# Design review: a minibinder against ureidoglycolate hydrolase

The target is ureidoglycolate hydrolase from an Acidimicrobiaceae bacterium, possibly a single domain of the protein. The binder is an 89-residue minibinder.

Target sequence: MKLIAEPLTTDGFTPFGQVITAPNTYGRQTFTGSLAHADRPPVLSTTHTPARQAPFIIDRLERHPHSSQTFLPLDVGRWLIVAATAADSSQVRAFIADGMTGVTIGRGIWHGSLTALDRDASFAVMMWKNDAPDDDEWATITPLTIEVPPAT

Starting design: SNLSPEERAARLKRYKDQAYEVNLVLQKHGKEIAAIPGEDGKLAKKKFRETKDLAKSMVDSIDLERSAIDAEILMREFREAMAILARNR

Predicted starting complex, target first:
């Protein structure tokens, strides 16, 4: 089965969480709408990940039943967000984001691996966890091929 | 290396699949491991956390040589975690 990644939009991402935009005016914008946790300590981390080239074969998803998970670009080109409301290939959507846009993936929402598209990338990652066995959950799905349109 | 790009990708996929299977087994036994009392319980939780974290990093890896090293560590830590579980059943 094949899926073509689509541009990340706030409306399109609403079932999975909240889009975080970089402000282009002075002041503060607040993005708390999808932040959630089950009384676990906050963890802020950074990660460096190599660029990968489409198409992607996705046969497994992860979720965090007790926390939302926020990804904020630090040094990122385009990147891919794979999300689903159920562990079912028919429910998977794939979004292309730029390096000025982050997301919060809502509590319990299934997602794919963090994937950099054009070049190696670094992200800040925020979630709540205590290293309990149920901090994350994995599921196998029927294999899905994700294609990424060329950069424009 | 003397492996073709295709051979390297195939080996890397085997390591990724191995790590994913370990992760699924640990997930299946998570509640049992969390319930182990005493010093065995502390050790099992530590082994579980470290093994699961290593498996997650291997699933996303593009580094074949690192994955080969990590697979040996993964299987040793996994077997130790499962041994602790078995002696506490």
């Amino acid at each position: 089965m094949k899926l073509i990644a689509e541009p990340l939009t706030t409306d399109g991402f609403t079932p999975f969480g909240q889009v975080i935009t970089a402000p282009n005016t002075y002041g503060r914008q607040t993005f708390t709408g999808s932040l959630a946790h089950a009384d676990r300590p906050p963890v802020l981390s950074t990660t460096h990940t190599p660029a990968r080239q489409a198409p992607f074969i996705i046969d497994r998803l992860e979720r965090h039943p007790h926390s939302s998970q926020t990804f904020l670009p630090l040094d990122v080109g385009r990147w891919l967000i794979v999300a689903a409301t159920a562990a079912d290939s028919s429910q998977v959507r794939a979004f292309i984001a730029d390096g000025m846009t982050g997301v919060t993936i809502g509590r319990g929402i299934w997602h794919g691996s963090l994937t950099a598209l054009d070049r190696d990338a670094s992200f800040a990652v925020m979630m709540w966890k205590n290293d309990a066995p149920d901090d994350d959950e994995w599921a196998t799905i029927t294999p899905l091929t994700i294609e990424v349109p060329p950069a424009t | 290396s003397n492996l073709s790009p295709e051979e390297r990708a195939a080996r890397l996929k085997r390591y990724k699949d191995q790590a994913y299977e370990v992760n699924l087994v640990l997930q299946k036994h998570g509640k049992e491991i969390a319930a182990i009392p005493g010093e065995d319980g502390k050790l099992a939780k530590k082994k579980f956390r470290e093994t699961k974290d290593l498996a997650k990093s291997m699933v996303d890896s593009i580094d074949l040589e690192r994955s080969a090293i990590d697979a040996e560590i993964l299987m040793r830590e996994f077997r130790e975690a499962m041994a602790i579980l078995a002696r506490n059943r």

The target's site spans strand residues R60, E62 and E137 to T140, together with loop residues P50, R52, D59, S113, D131 to P133 and D136. The binder meets it with two helices and a loop.

Every structure and outcome here is computed, and none rests on a binding measurement. Each trial makes one replacement in the working design, the best binder so far, and is judged against it.

## 1. D60A

Binder D60, on helix 2, hydrogen-bonds to target S113. The predicted effect of D60A is a large impairment. The variant has no reliably modelled placement on the target. Alanine cannot make the side-chain hydrogen bond, which may be needed to locate this helix. D60 stays.

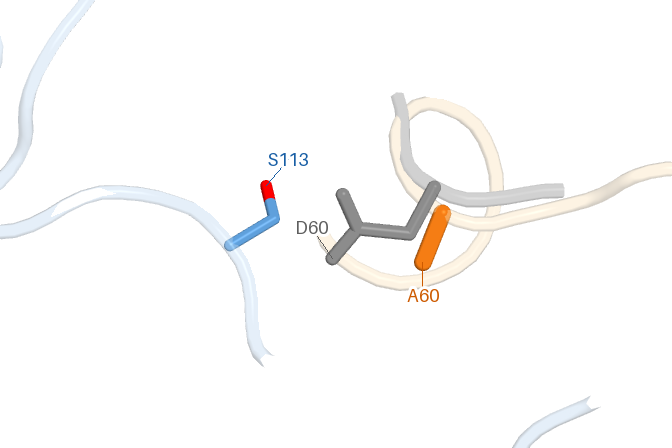
D60A laid onto the earlier design's pose beside target S113, with the old side chain gray, the new one orange and target residues blue. Each close-up shows one of several predicted models, with close polar atoms joined by dashes; the text follows the consensus of the predictions, so the two can differ.

## 2. R49N

Binder R49, on helix 2, rests against target D131. For the R49N variant, the computed strength of binding persists. Asparagine still touches D131 and adds a hydrogen bond to its backbone, so a shorter, neutral polar group seems an even trade. The working design keeps R49.

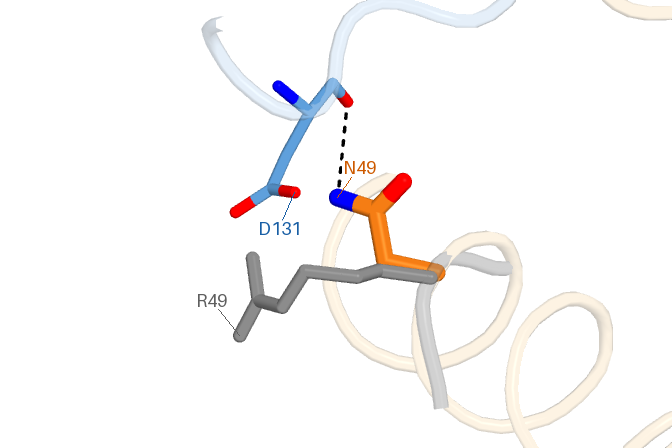
R49N beside target D131.

## 3. A34V

Binder A34, on helix 1, touches target P133. For binding to the target, A34V is predicted to be beneficial. Valine meets the same proline and probably covers more of its nonpolar ring. The gain comes even though binder D17 now lies near the like-charged target D59. V34 enters the working design.

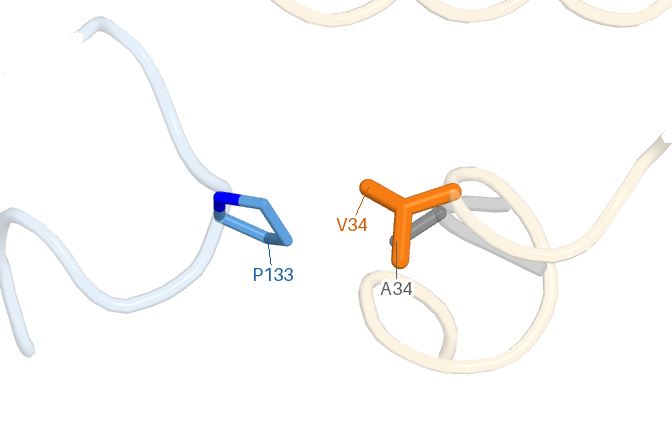
A34V beside target P133.

## 4. I62T

Binder I62 sits in a loop and lies against target P50. If I62T goes ahead, the working design is expected to be the better binder by far. Threonine loses P50 and only grazes target R52. The smaller, more polar side chain likely gives up useful hydrophobic contact, and the separation of binder D17 from target D59 does not compensate. I62 stays.

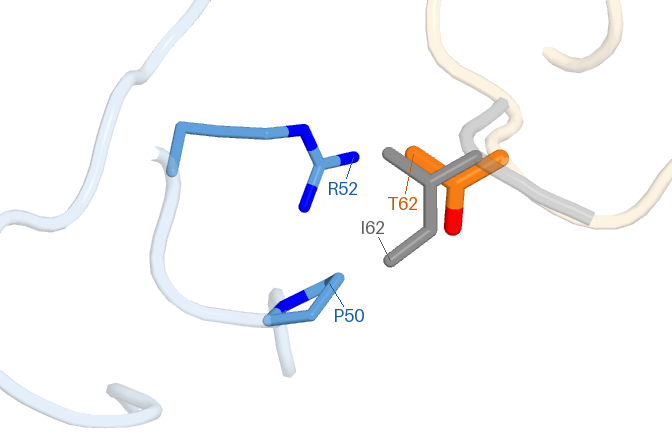
I62T with target P50 and R52.

## 5. V34K

Binder V34 sits against target P133. V34K is modelled as a severe impairment, and no dependable bound arrangement emerges. A flexible, charged side chain is plausibly a poor partner for the proline ring. V34 is retained.

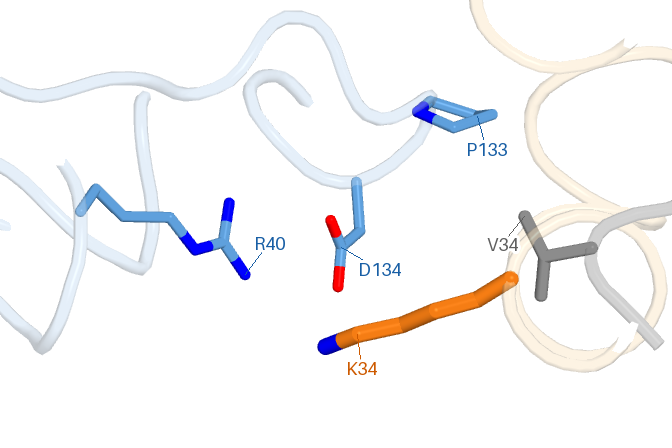
V34K with target R40, P133 and D134.

## 6. N23A

Binder N23, on helix 1, contacts target W138. With N23A, predicted binding strength holds about level. Alanine still reaches W138, and binder K52 gains a hydrogen bond to the backbone of target P133. The amide appears dispensable, but with no clear gain the working design keeps N23.

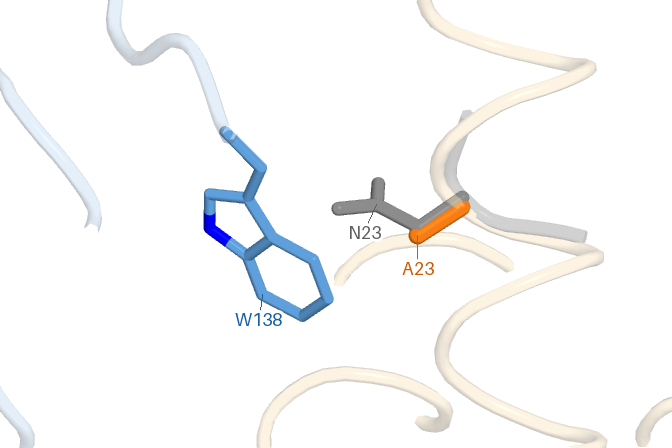
N23A beside target W138.

## 7. Y20F

Binder Y20, on helix 1, lies against target R60, W138 and T140. It also hydrogen-bonds to T140 and to the backbone of A139 and T140. Y20F is predicted to be detrimental to binding. Phenylalanine touches all four target residues but makes none of the hydrogen bonds. Since only the hydroxyl is removed, those bonds probably account for the difference. Y20 stays.

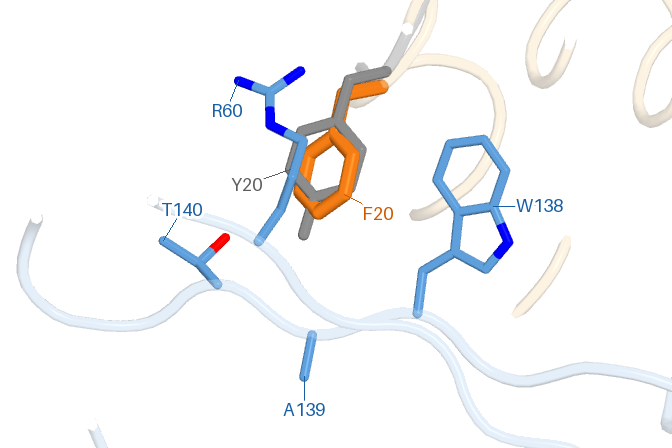
Y20F with target R60, W138, A139 and T140.

## 8. Q27N

Binder Q27, on helix 1, contacts target E137 and hydrogen-bonds to the backbone of target W138. Set against Q27N, the working design is expected to bind far better. The variant cannot be placed on the target with confidence. Asparagine keeps the amide but is one methylene shorter, which suggests that reaching the strand backbone is essential. Q27 stays.

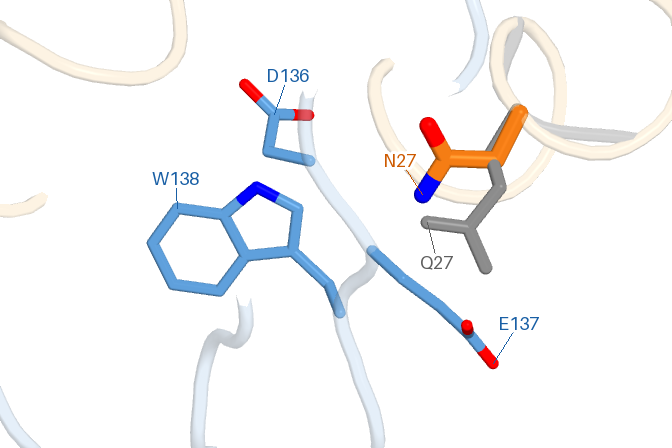
Q27N laid onto the earlier design's pose, with target D136, E137 and W138.

## 9. F48E

Binder F48, on helix 2, presses against target P133. The calculations make F48E a major impairment and leave its binding position uncertain. Glutamate removes an aromatic partner for the proline and brings negative charge toward an already acidic loop. Either could contribute, and F48 is kept.

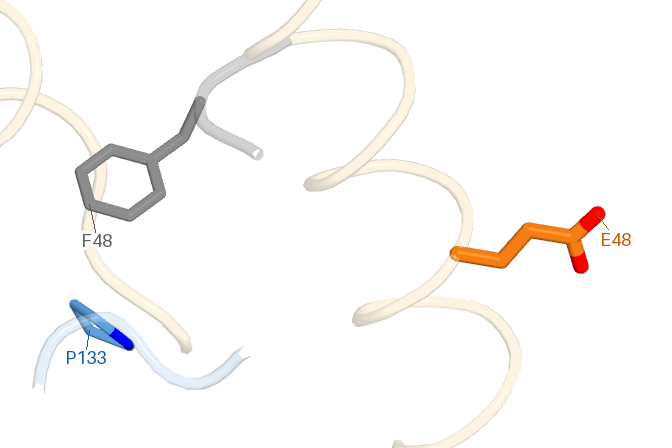
F48E laid onto the earlier design's pose, with target P133.

## 10. K31I

Binder K31, on helix 1, has no consistent contact with the target. For the K31I variant, predicted binding strength shrinks sharply, and no trustworthy complex results. The contacts do not explain this, though an effect on the binder's own fold is possible. K31 stays.

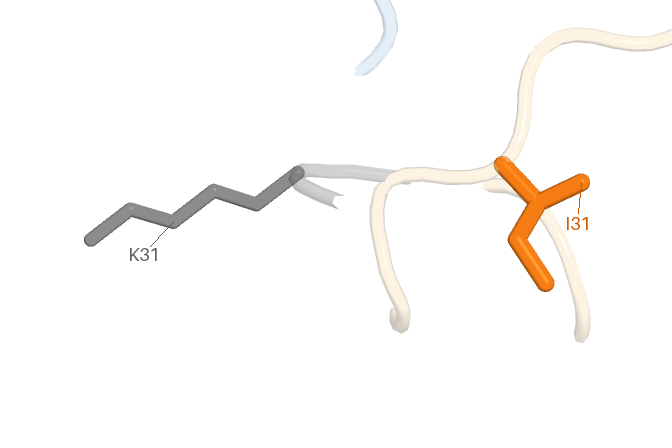
K31I laid onto the earlier design's pose, with no target residue close enough to draw.

## 11. Y20Q

Binder Y20 sets its ring against target R60, W138 and T140 while hydrogen-bonding to A139 and T140. For binding, Y20Q is computed to be strongly detrimental. Glutamine keeps only a hydrogen bond to T140. Target R60 switches its salt bridge from binder D17 to binder D60, which loses a backbone hydrogen bond with target R52. Taken with Y20F, this suggests that both ring and hydroxyl matter. Y20 is retained.

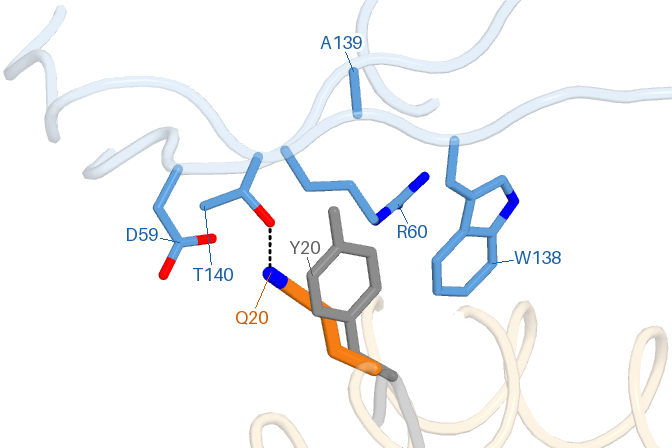
Y20Q with target D59, R60, W138, A139 and T140.

## 12. V34F

Binder V34 meets the target at P133. If V34F goes ahead, the working design is predicted to be outperformed. Phenylalanine covers target A132 as well as P133, probably because its broad, flat ring suits this loop. Binder D17 is no longer close to target D59, and binder R49 loses its packing against target D131. F34 is carried forward.

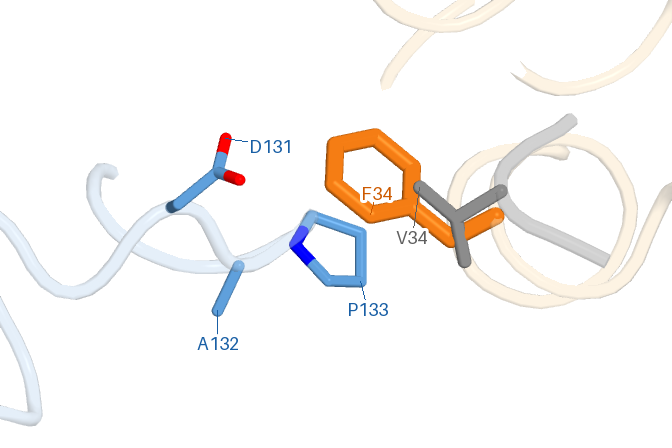
V34F with target D131, A132 and P133.

## 13. F34M

Binder F34 covers target A132 and P133. F34M comes out as a large predicted impairment. Methionine touches the same pair, and binder R49 settles against target D131 again, but binder N23 and V59 both lose contact with target W138. Hydrophobicity alone seems insufficient: a flexible chain may seat the binder less well than a rigid ring. F34 stays.

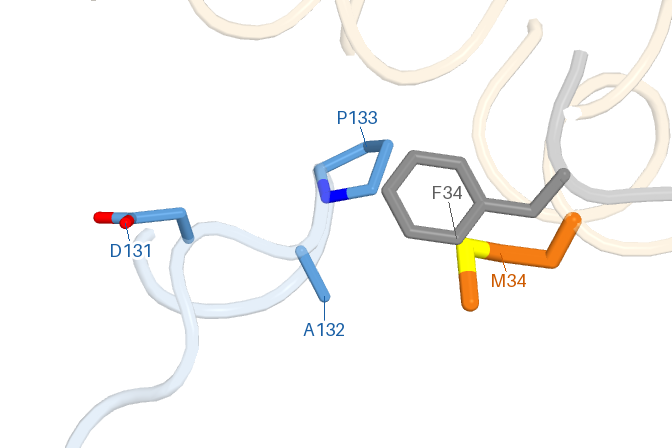
F34M with target D131, A132 and P133.

## 14. F34Y

The ring of binder F34 rests on target A132 and P133. For F34Y, modelled binding strength is about unchanged. Tyrosine keeps both contacts and extends to target D131. Binder K56 gains packing against target E62, while binder V59 loses target W138. The shared ring probably does the work, with little net help from the hydroxyl. The working design keeps F34.

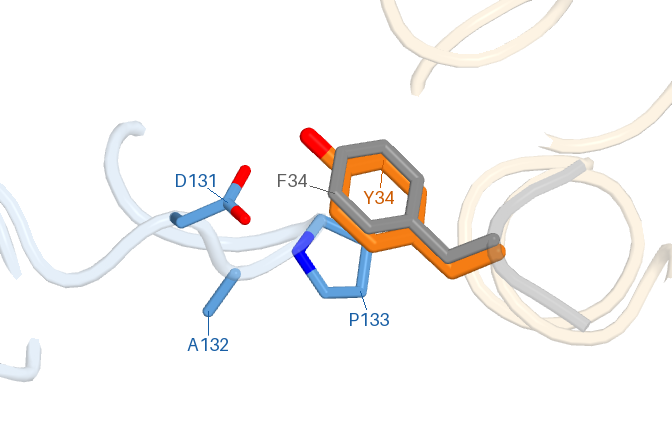
F34Y with target D131, A132 and P133.

## 15. R49K

In the working design, binder R49 forms a salt bridge with target D131. R49K is expected to be neutral for binding. Lysine makes the same bridge, and together with R49N this points to a position that accepts varied polar side chains. R49 stays.

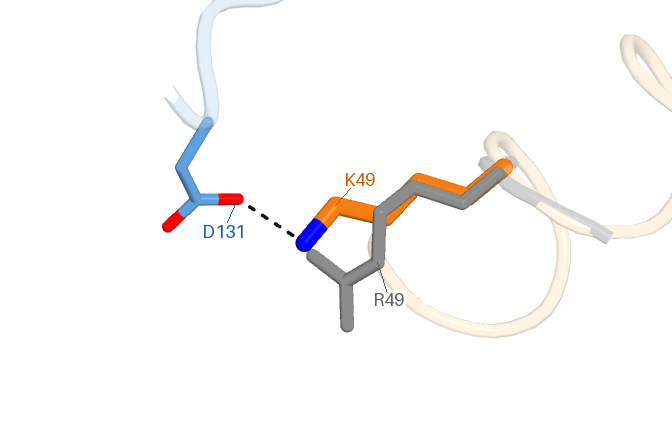
R49K beside target D131.

## 16. N23W

Binder N23 lies against target W138. Compared with N23W, the working design is predicted to be much the better binder. Tryptophan touches target D136 and W138, but binder L24 loses W138. Binder K52 trades its salt bridge with D136 for a hydrogen bond to that residue's backbone, and binder K56 gains packing against target E62. Since alanine is tolerated here, the bulky ring likely crowds out better interactions. N23 is kept.

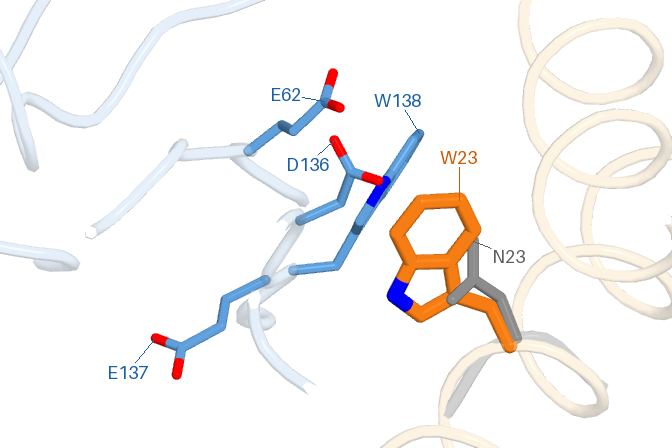
N23W with target E62, D136, E137 and W138.

## 17. V59M

Binder V59, on helix 2, touches target W138. V59M is a predicted improvement. Methionine keeps that contact, and its longer, sulfur-containing chain may fit the indole ring more closely. The gain comes although binder N23 loses W138 and binder D17 again approaches the like-charged target D59. M59 joins the working design.

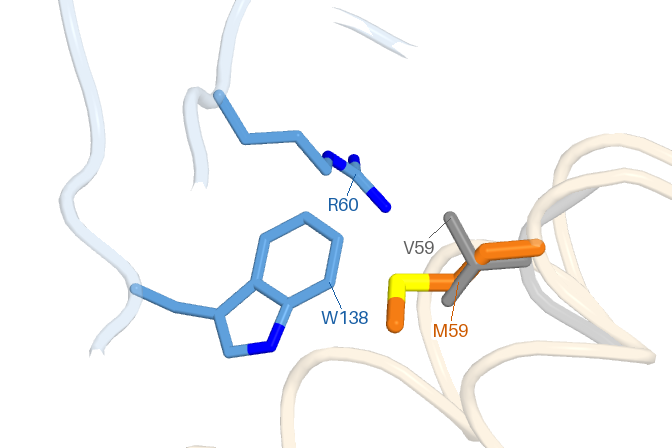
V59M with target R60 and W138.

## The final design

The best design overall carries A34F, reached by way of valine, and V59M. It is predicted to bind far better than the starting design, and its interface is modelled with confidence.

Final sequence: SNLSPEERAARLKRYKDQAYEVNLVLQKHGKEIFAIPGEDGKLAKKKFRETKDLAKSMMDSIDLERSAIDAEILMREFREAMAILARNR

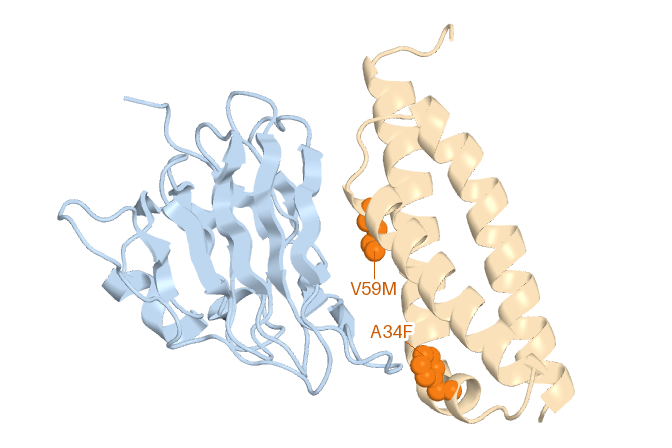
The whole final complex, with the target pale blue, the binder pale orange and the side chains changed by A34F and V59M as orange spheres.

## What this target wants from a binder

Along the target strand from E137 to T140, the predictions favor precise hydrogen bonding: tyrosine at binder position 20, with both ring and hydroxyl, and glutamine at 27, with its full reach. They also favor nonpolar cover in three places. Target P133 suits binder F48 and an aromatic ring, phenylalanine or tyrosine, at 34. Target W138 suits methionine at binder position 59, and target P50 suits binder I62.

Around these patches, the predictions favor keeping binder D60 for its hydrogen bond to target S113. Binder D17, K52 and K56 form modelled salt bridges with target R60, D136 and E62 respectively, though no trial tests them directly. Binder position 49 accepts arginine, lysine or asparagine, and position 23 accepts asparagine or alanine.

On the binder, the predictions argue against tryptophan's bulk at 23, lysine or methionine at 34, an acid at 48, and smaller side chains at 20, 27, 60 or 62. They also disfavor isoleucine at 31, so a residue without steady target contact is not necessarily free to change.